The starting design is an antibody Fv modelled against a bacterial magnesium transporter, possibly just one domain of it. VH lies along an acidic helix, while VL reaches one end of that helix and covers a neighboring helix end and loop.

Target sequence: MINFKQKELCNELFNQLHLKYPELKLTNITQSPENPEDIWVHINYPEDEDLQIEIGEFSSDLATDILLNYGYSIMVLPE

Starting design: VH: QVQLVQSGAEVKKPGASVKVSCKASGYIFIAYSMHWVRQAPGQGLEWMGYINPNNGYTKYNEKFRGKATMTSDTSASTAYMELSSLRSDDTAVYYCARRNRGDLAFGYWGQGTTVTVSS VL: DIVMTQSPSTLSASVGDRVTITCKASQDIYINLAWYQQKPGKAPKLLISDATTLQSGVPSRFSGSGSGTEFTLTISSLQPDDFATYFCQQSRRIRRTFGQGTKLEIK

Co-folded model of the target and the binder:
């Protein structure tokens, strides 16, 4: 079960991504089927592979901040 | 205290090759792609390409395709750019650069490596 | 390619002047625009990212504005340390492109 703080942090992470890449769309927030403590943020990425790589690097920065500051594991997944 | 320290100046003859290094410290090397930027004498800045050291993926500016080869050594936290078949118009300062954390702009630059190609 | 065109190419100004440098993009780059300062023999230094966000340690006399295709760097009261070449750069695409530069010279 995804708690309120986890949902809030996932939405904030997406909002920061969206500020840089306005074409991104948040499609879902789910728990990892293998580890319910791991939260997945599903984002519709542009088809440009190079842009996907750069967005991946940026999203990793944001997820690392959340892990270090709050102890929550969040992973951004392209769809 | 991110630092990018590049190898020293090189003087080469036409037809030779040169390999410029960029040693990174103060951050997790594989977490960021390393970009290369060229500045010819009296000219502006040109983006040459990047390498993602996590998986070895590279992207080149078409202008430098076949001229530049970007590699990295994760154990040494070092990115490399090799220039082949040097010509006099390859004379330039070559920079490595990394984007800022949480940003797309290049906040970190190496000191530059001057490559001079003369006969 | 997204072409970045700066104006003017050279700007002569005095200490204390307000100076403005313009950068135009050949297509919409949203706010994905950075400004760099470069002094002779040195690497570029990032001043502003995201069109308006001042970088840490950069004096507040520097400011950026604009979005879409037209962007401006302003120095509100020019200081001796500000005589340098300035470049804009788009990061809307992974293939970054830079403006040709504006050389700011002492009058």
């Amino acid at each position: 079960m995804i708690n309120f703080k986890q949902k809030e942090l996932c939405n904030e992470l997406f909002n920061q991504l969206h500020l840089k890449y306005p074409e991104l769309k948040l499609t879902n927030i789910t728990q990892s089927p293998e580890n319910p403590e791991d939260i997945w943020v599903h984002i519709n990425y542009p088809e440009d592979e190079d842009l996907q790589i750069e967005i991946g690097e940026f999203s990793s920065d944001l997820a690392t901040d959340i892990l270090l500051n709050y102890g929550y594991s969040i992973m951004v997944l392209p769809e | 205290q991110v630092q990018l320290v590049q190898s020293g100046a090189e003087v080469k003859k036409p037809g030779a090759s040169v390999k410029v290094s960029c040693k990174a410290s103060g951050y997790i090397f594989i977490a960021y792609s390393m970009h290369w930027v060229r500045q010819a004498p009296g000219q502006g800045l040109e983006w040459m390409g990047y390498i993602n050291p996590n998986n070895g993926y590279t992207k080149y500016n078409e202008k430098f395709r076949g001229k530049a080869t970007m590699t990295s050594d994760t154990s040494a936290s070092t990115a490399y750019m090799e220039l082949s078949s040097l010509r006099s118009d390859d004379t330039a300062v070559y920079y490595c650069a990394r984007r800022n954390r949480g940003d797309l702009a290049f906040g970190y630059w190496g000191q530059g490596t001057t490559v001079t190609v003369s006969s | 390619d997204i072409v970045m065109t700066q104006s003017p190419s050279t700007l002569s100004a005095s200490v204390g002047d307000r100076v403005t440098i313009t950068c135009k993009a050949s297509q919409d780059i949203y706010i994905n625009l950075a400004w760099y300062q470069q002094k002779p023999g040195k690497a570029p230094k990032l001043l502003i990212s995201d069109a308006t966000t001042l970088q840490s340690g950069v004096p507040s006399r520097f400011s950026g504005s604009g979005s879409g295709t037209e962007f401006t760097l302003t120095i509100s009261s020019l200081q001796p340390d500000d005589f340098a070449t300035y470049f804009c750069q788009q990061s809307r695409r992974i293939r970054r492109t830079f403006g040709q530069g504006t050389k700011l010279e002492i009058k």

Numbering is sequential along each chain, not an antibody scheme. Binder residues carry VH or VL, and unprefixed residues belong to the target. VH K59, VH R99, VH R101 and VL R96 pair with the acidic row of D50, E54, E57, D61 and D65, while VH D103 and VL D50 pair with K20. Every structure and outcome here is computed, and none has been tested at the bench.

The first variant, VH N52L, replaces an asparagine that only grazes I53 and E57. It is predicted to be neutral. The leucine settles against I53, apparently adding little, and the starting design remains the current lead.

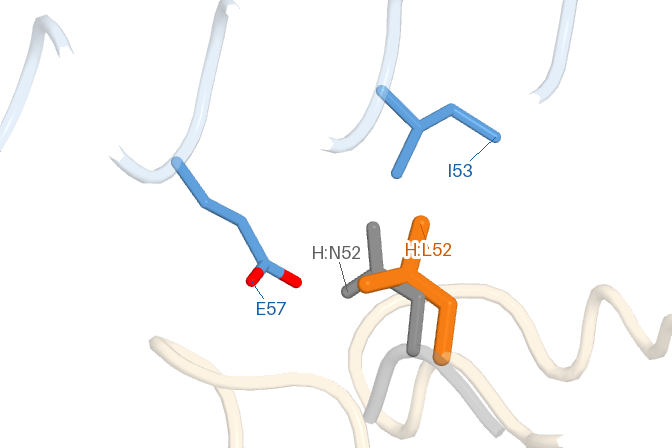
VH N52L beside I53 and E57, with the old side chain gray, the new one orange and target residues blue. Throughout, dashed lines are the polar contacts of just the one model drawn; the description keeps to bonds found in a majority of the models.

VH Y57L and VL Y30M come together. The VH tyrosine hydrogen bonds to D50 and rests against D50 and I53, and the VL tyrosine lies on P22. This variant ranks about level with the current lead. The new side chains keep the I53 and P22 contacts, suggesting that neither ring is essential.

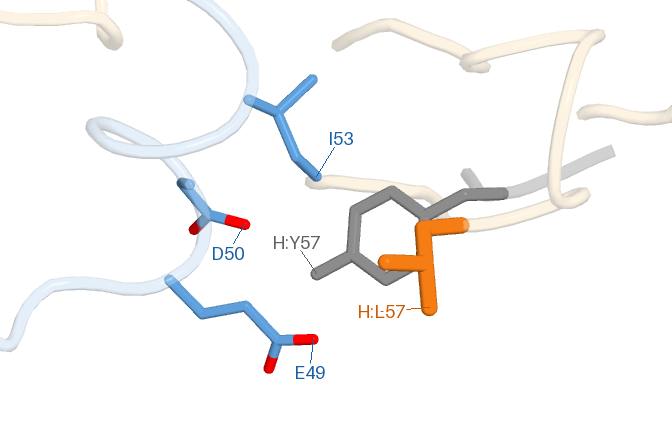
VH Y57L with E49, D50 and I53.

Another pairing, VH N52Q with VL Y30L, changes the asparagine near I53 and E57 and the tyrosine on P22. The calculation shows no real preference. Glutamine hydrogen bonds to E57 and leucine still covers P22, but contacts with K20 and Y21 lapse elsewhere, so gains and losses may cancel.

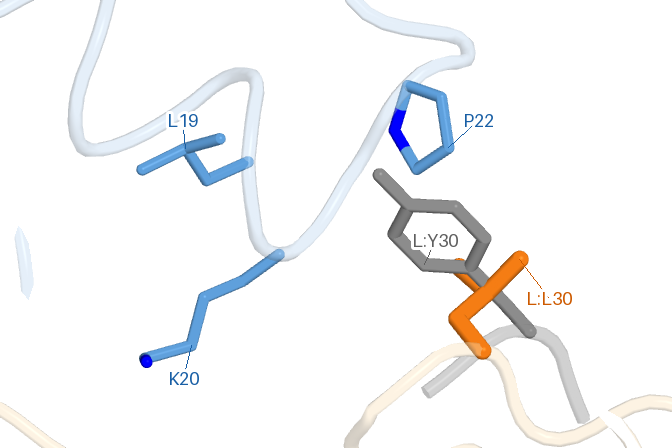
VL Y30L with L19, K20 and P22.

VH A31L with VH R99Y replaces an alanine that skims E57 and an arginine that forms salt bridges with E57 and D61 and a hydrogen bond to the E57 backbone. The variant scores far below the current lead and cannot be placed reliably on the target. Removing a positive charge from between acidic residues is a plausible cause, though either replacement could be responsible.

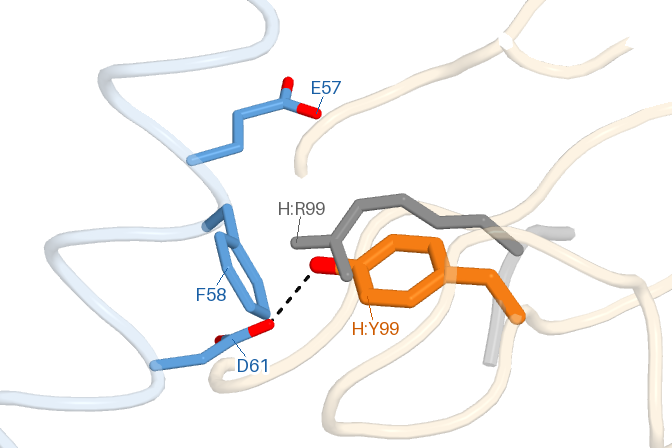
VH R99Y with E57, F58 and D61.

VH A31G alone trims that same alanine at the edge of E57. The ranking is essentially unchanged. Glycine is just as peripheral, so the methyl group probably contributes little.

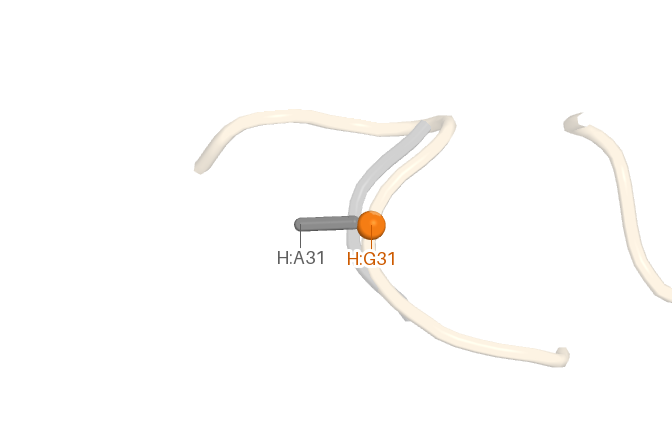
VH A31G, with no target residue near enough to draw.

VH R99Y is next combined with VL Y30L, changing the arginine at E57 and D61 and the tyrosine on P22. The calculation strongly disfavors this variant, again finding no dependable binding geometry. Since VL Y30L is tolerated in its earlier pairing, suspicion falls on VH R99Y, whose neutral ring cannot form salt bridges.

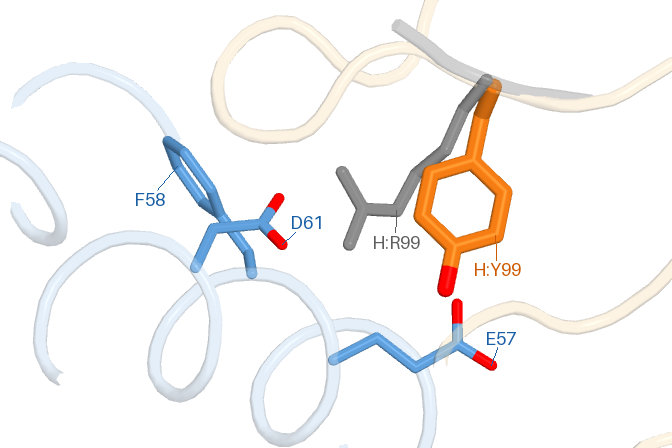
VH R99Y overlaid on the earlier design's pose, with E57, F58 and D61.

VH L104D replaces a leucine nestled against Y21 and E54. It ranks far lower, and its placement on the target is uncertain. A carboxylate here would presumably give up nonpolar contact and repel E54.

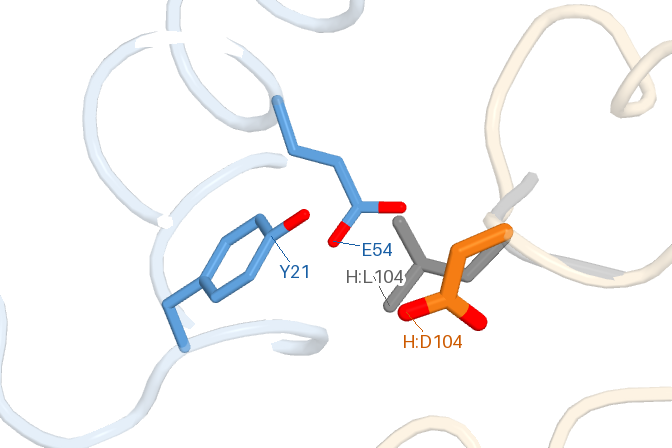
VH L104D overlaid on the earlier design's pose, with Y21 and E54.

VH Y32R with VL Y30W exchanges a tyrosine that touches and hydrogen bonds to D61, along with the one on P22. The pair outperforms the starting design in silico and becomes the current lead. Arginine forms a salt bridge with D61, while tryptophan keeps P22 and hydrogen bonds to the L19 backbone. Elsewhere, VH N52 gains a hydrogen bond to E57 and VH L104 reaches F58, although some VH contacts with D50 and E57 go. Both the charge pairing and the indole NH could help, and this variant cannot separate them.

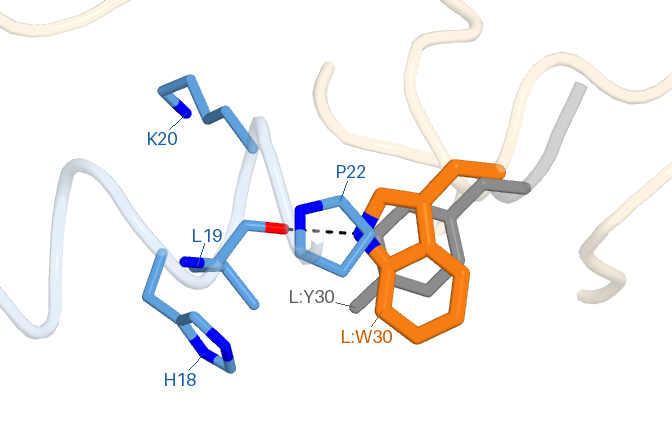
VL Y30W with H18, L19, K20 and P22.

On that background, VL R95P replaces a CDR-L3 arginine with no consistent target contact. It scores far above the current lead and is carried forward. Proline makes no lasting contact either, but VH Y50 now lies against E54 and hydrogen bonds to it, while VL R96 loses its salt bridge there. VH R99 regains its hydrogen bond to the E57 backbone and leaves F58. Proline may hold the loop in a useful shape, though direct contacts do not explain the result.

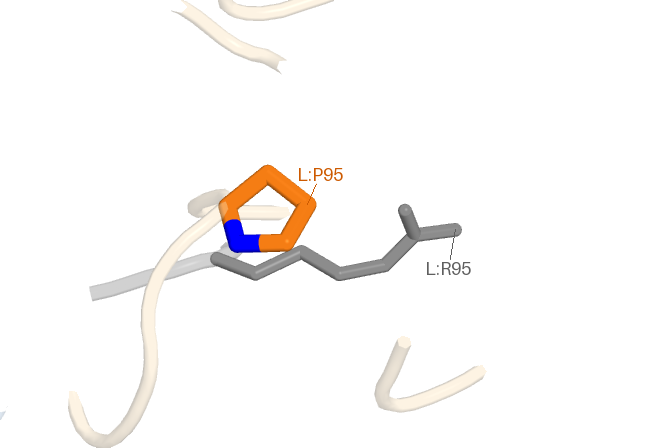
VL R95P, with no target residue within drawing range.

VL R92H changes the arginine paired with E23. It is predicted to be strongly deleterious. Histidine sits against Y21 and L51 instead, and despite new contacts from VL R93, VH Y50 lets go of E54 and VH N52 loses its bond to E57. The long, positive side chain probably helps position the Fv.

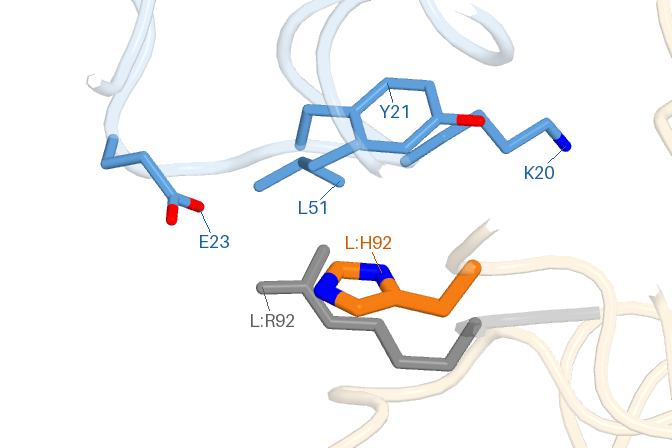
VL R92H with K20, Y21, E23 and L51.

VL N32W replaces an asparagine that hydrogen bonds to the K20 backbone. It underperforms by a wide margin in silico. Tryptophan retains that bond and adds contact with K20 and Y21, but VH R32, VH Y50 and VH N52 each lose some contact with the acidic helix. The bulky ring may shift how VH sits.

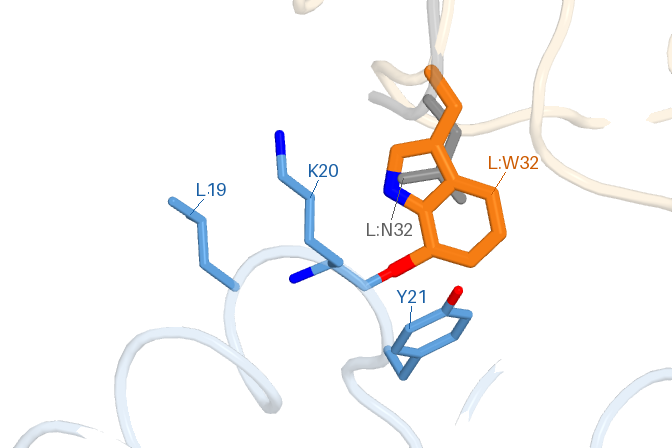
VL N32W with L19, K20 and Y21.

VL I31T alters an isoleucine that leans on L19 in the current lead. This variant ranks lower. Threonine has no persistent target contact, likely because it is too small and polar to preserve the hydrophobic pairing.

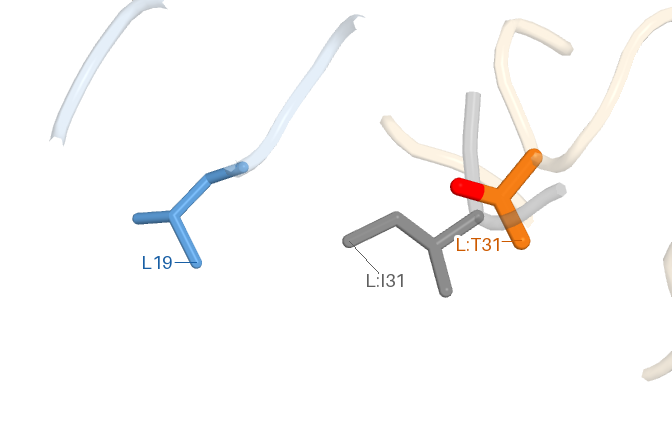
VL I31T with L19.

VL I94H replaces the isoleucine resting on E54. It is heavily disfavored by the calculation. Histidine contacts D50 and I53, with a backbone-to-backbone hydrogen bond to D50, while VH Y50 disengages from E54 and VH S33 loses its bond to E57. New hydrogen bonds from VH H35 and VH N52 apparently cannot compensate for the disruption around E54.

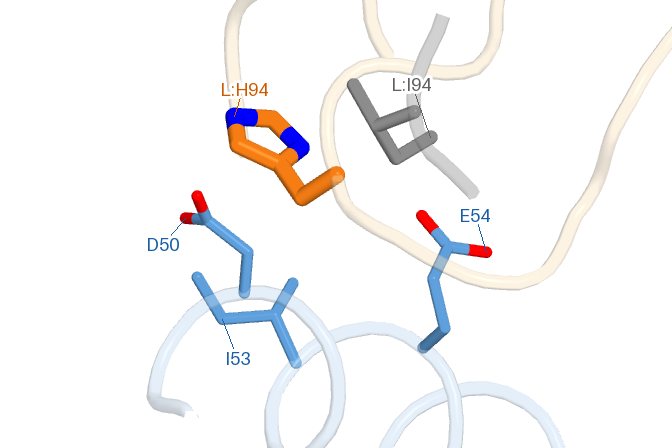
VL I94H with D50, I53 and E54.

VH R32P with VH D103R changes an arginine that now pairs with both D61 and D65, and the aspartate paired with K20. The variant scores below the current lead. Proline only brushes E57, and the new arginine scarcely reaches F58. Lost charge pairing is a reasonable explanation, but the cost cannot be assigned to either replacement.

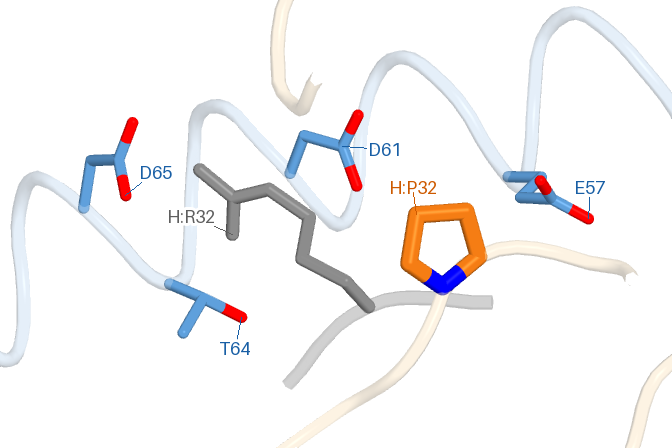
VH R32P with E57, D61, T64 and D65.

VL W30L replaces the tryptophan that covers P22 and bonds to the L19 backbone. It is predicted to be deleterious. Leucine keeps P22 but cannot make the hydrogen bond, and the VH D103 salt bridge to K20 also disappears. This suggests that tryptophan offers more than the nonpolar cover that tyrosine, methionine and leucine all supply.

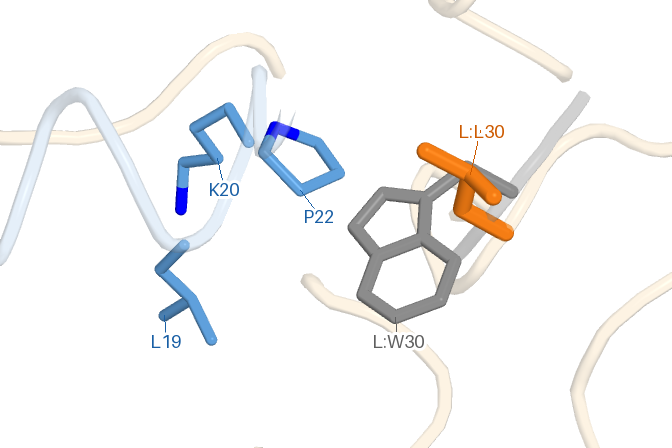
VL W30L with L19, K20 and P22.

The best design overall carries VH Y32R, VL Y30W and VL R95P. It ranks far higher than the start, and its interface is predicted with confidence.

Final design: VH: QVQLVQSGAEVKKPGASVKVSCKASGYIFIARSMHWVRQAPGQGLEWMGYINPNNGYTKYNEKFRGKATMTSDTSASTAYMELSSLRSDDTAVYYCARRNRGDLAFGYWGQGTTVTVSS VL: DIVMTQSPSTLSASVGDRVTITCKASQDIWINLAWYQQKPGKAPKLLISDATTLQSGVPSRFSGSGSGTEFTLTISSLQPDDFATYFCQQSRRIPRTFGQGTKLEIK

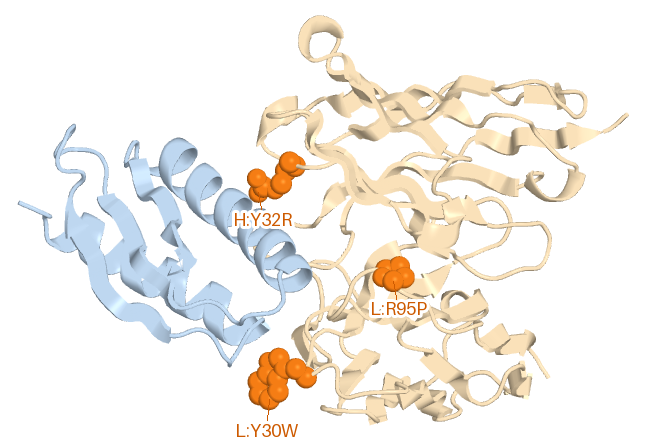
The final complex, with the target pale blue, the binder pale orange and side chains that differ from the start as orange spheres.

Against this target, the predictions favor positive side chains facing the acidic surface: VH R99 at E57 and D61, VL R92 at E23, and probably VH R32 at D61 and D65. They also favor nonpolar residues at VH L104, VL I31 and VL I94, with VH Y50 against E54. The backbone of L19 and K20 suits hydrogen bond donors, a large one at VL W30 and a compact one at VL N32, while VL P95 appears to help indirectly. VH positions 31, 52 and 57 look more forgiving. The changes to avoid are removing those arginines, putting an acid at VH 104, shrinking VL W30 or VL I31, and adding rings at VL 32 or VL 94, where new local contacts come with lost VH contacts along the helix.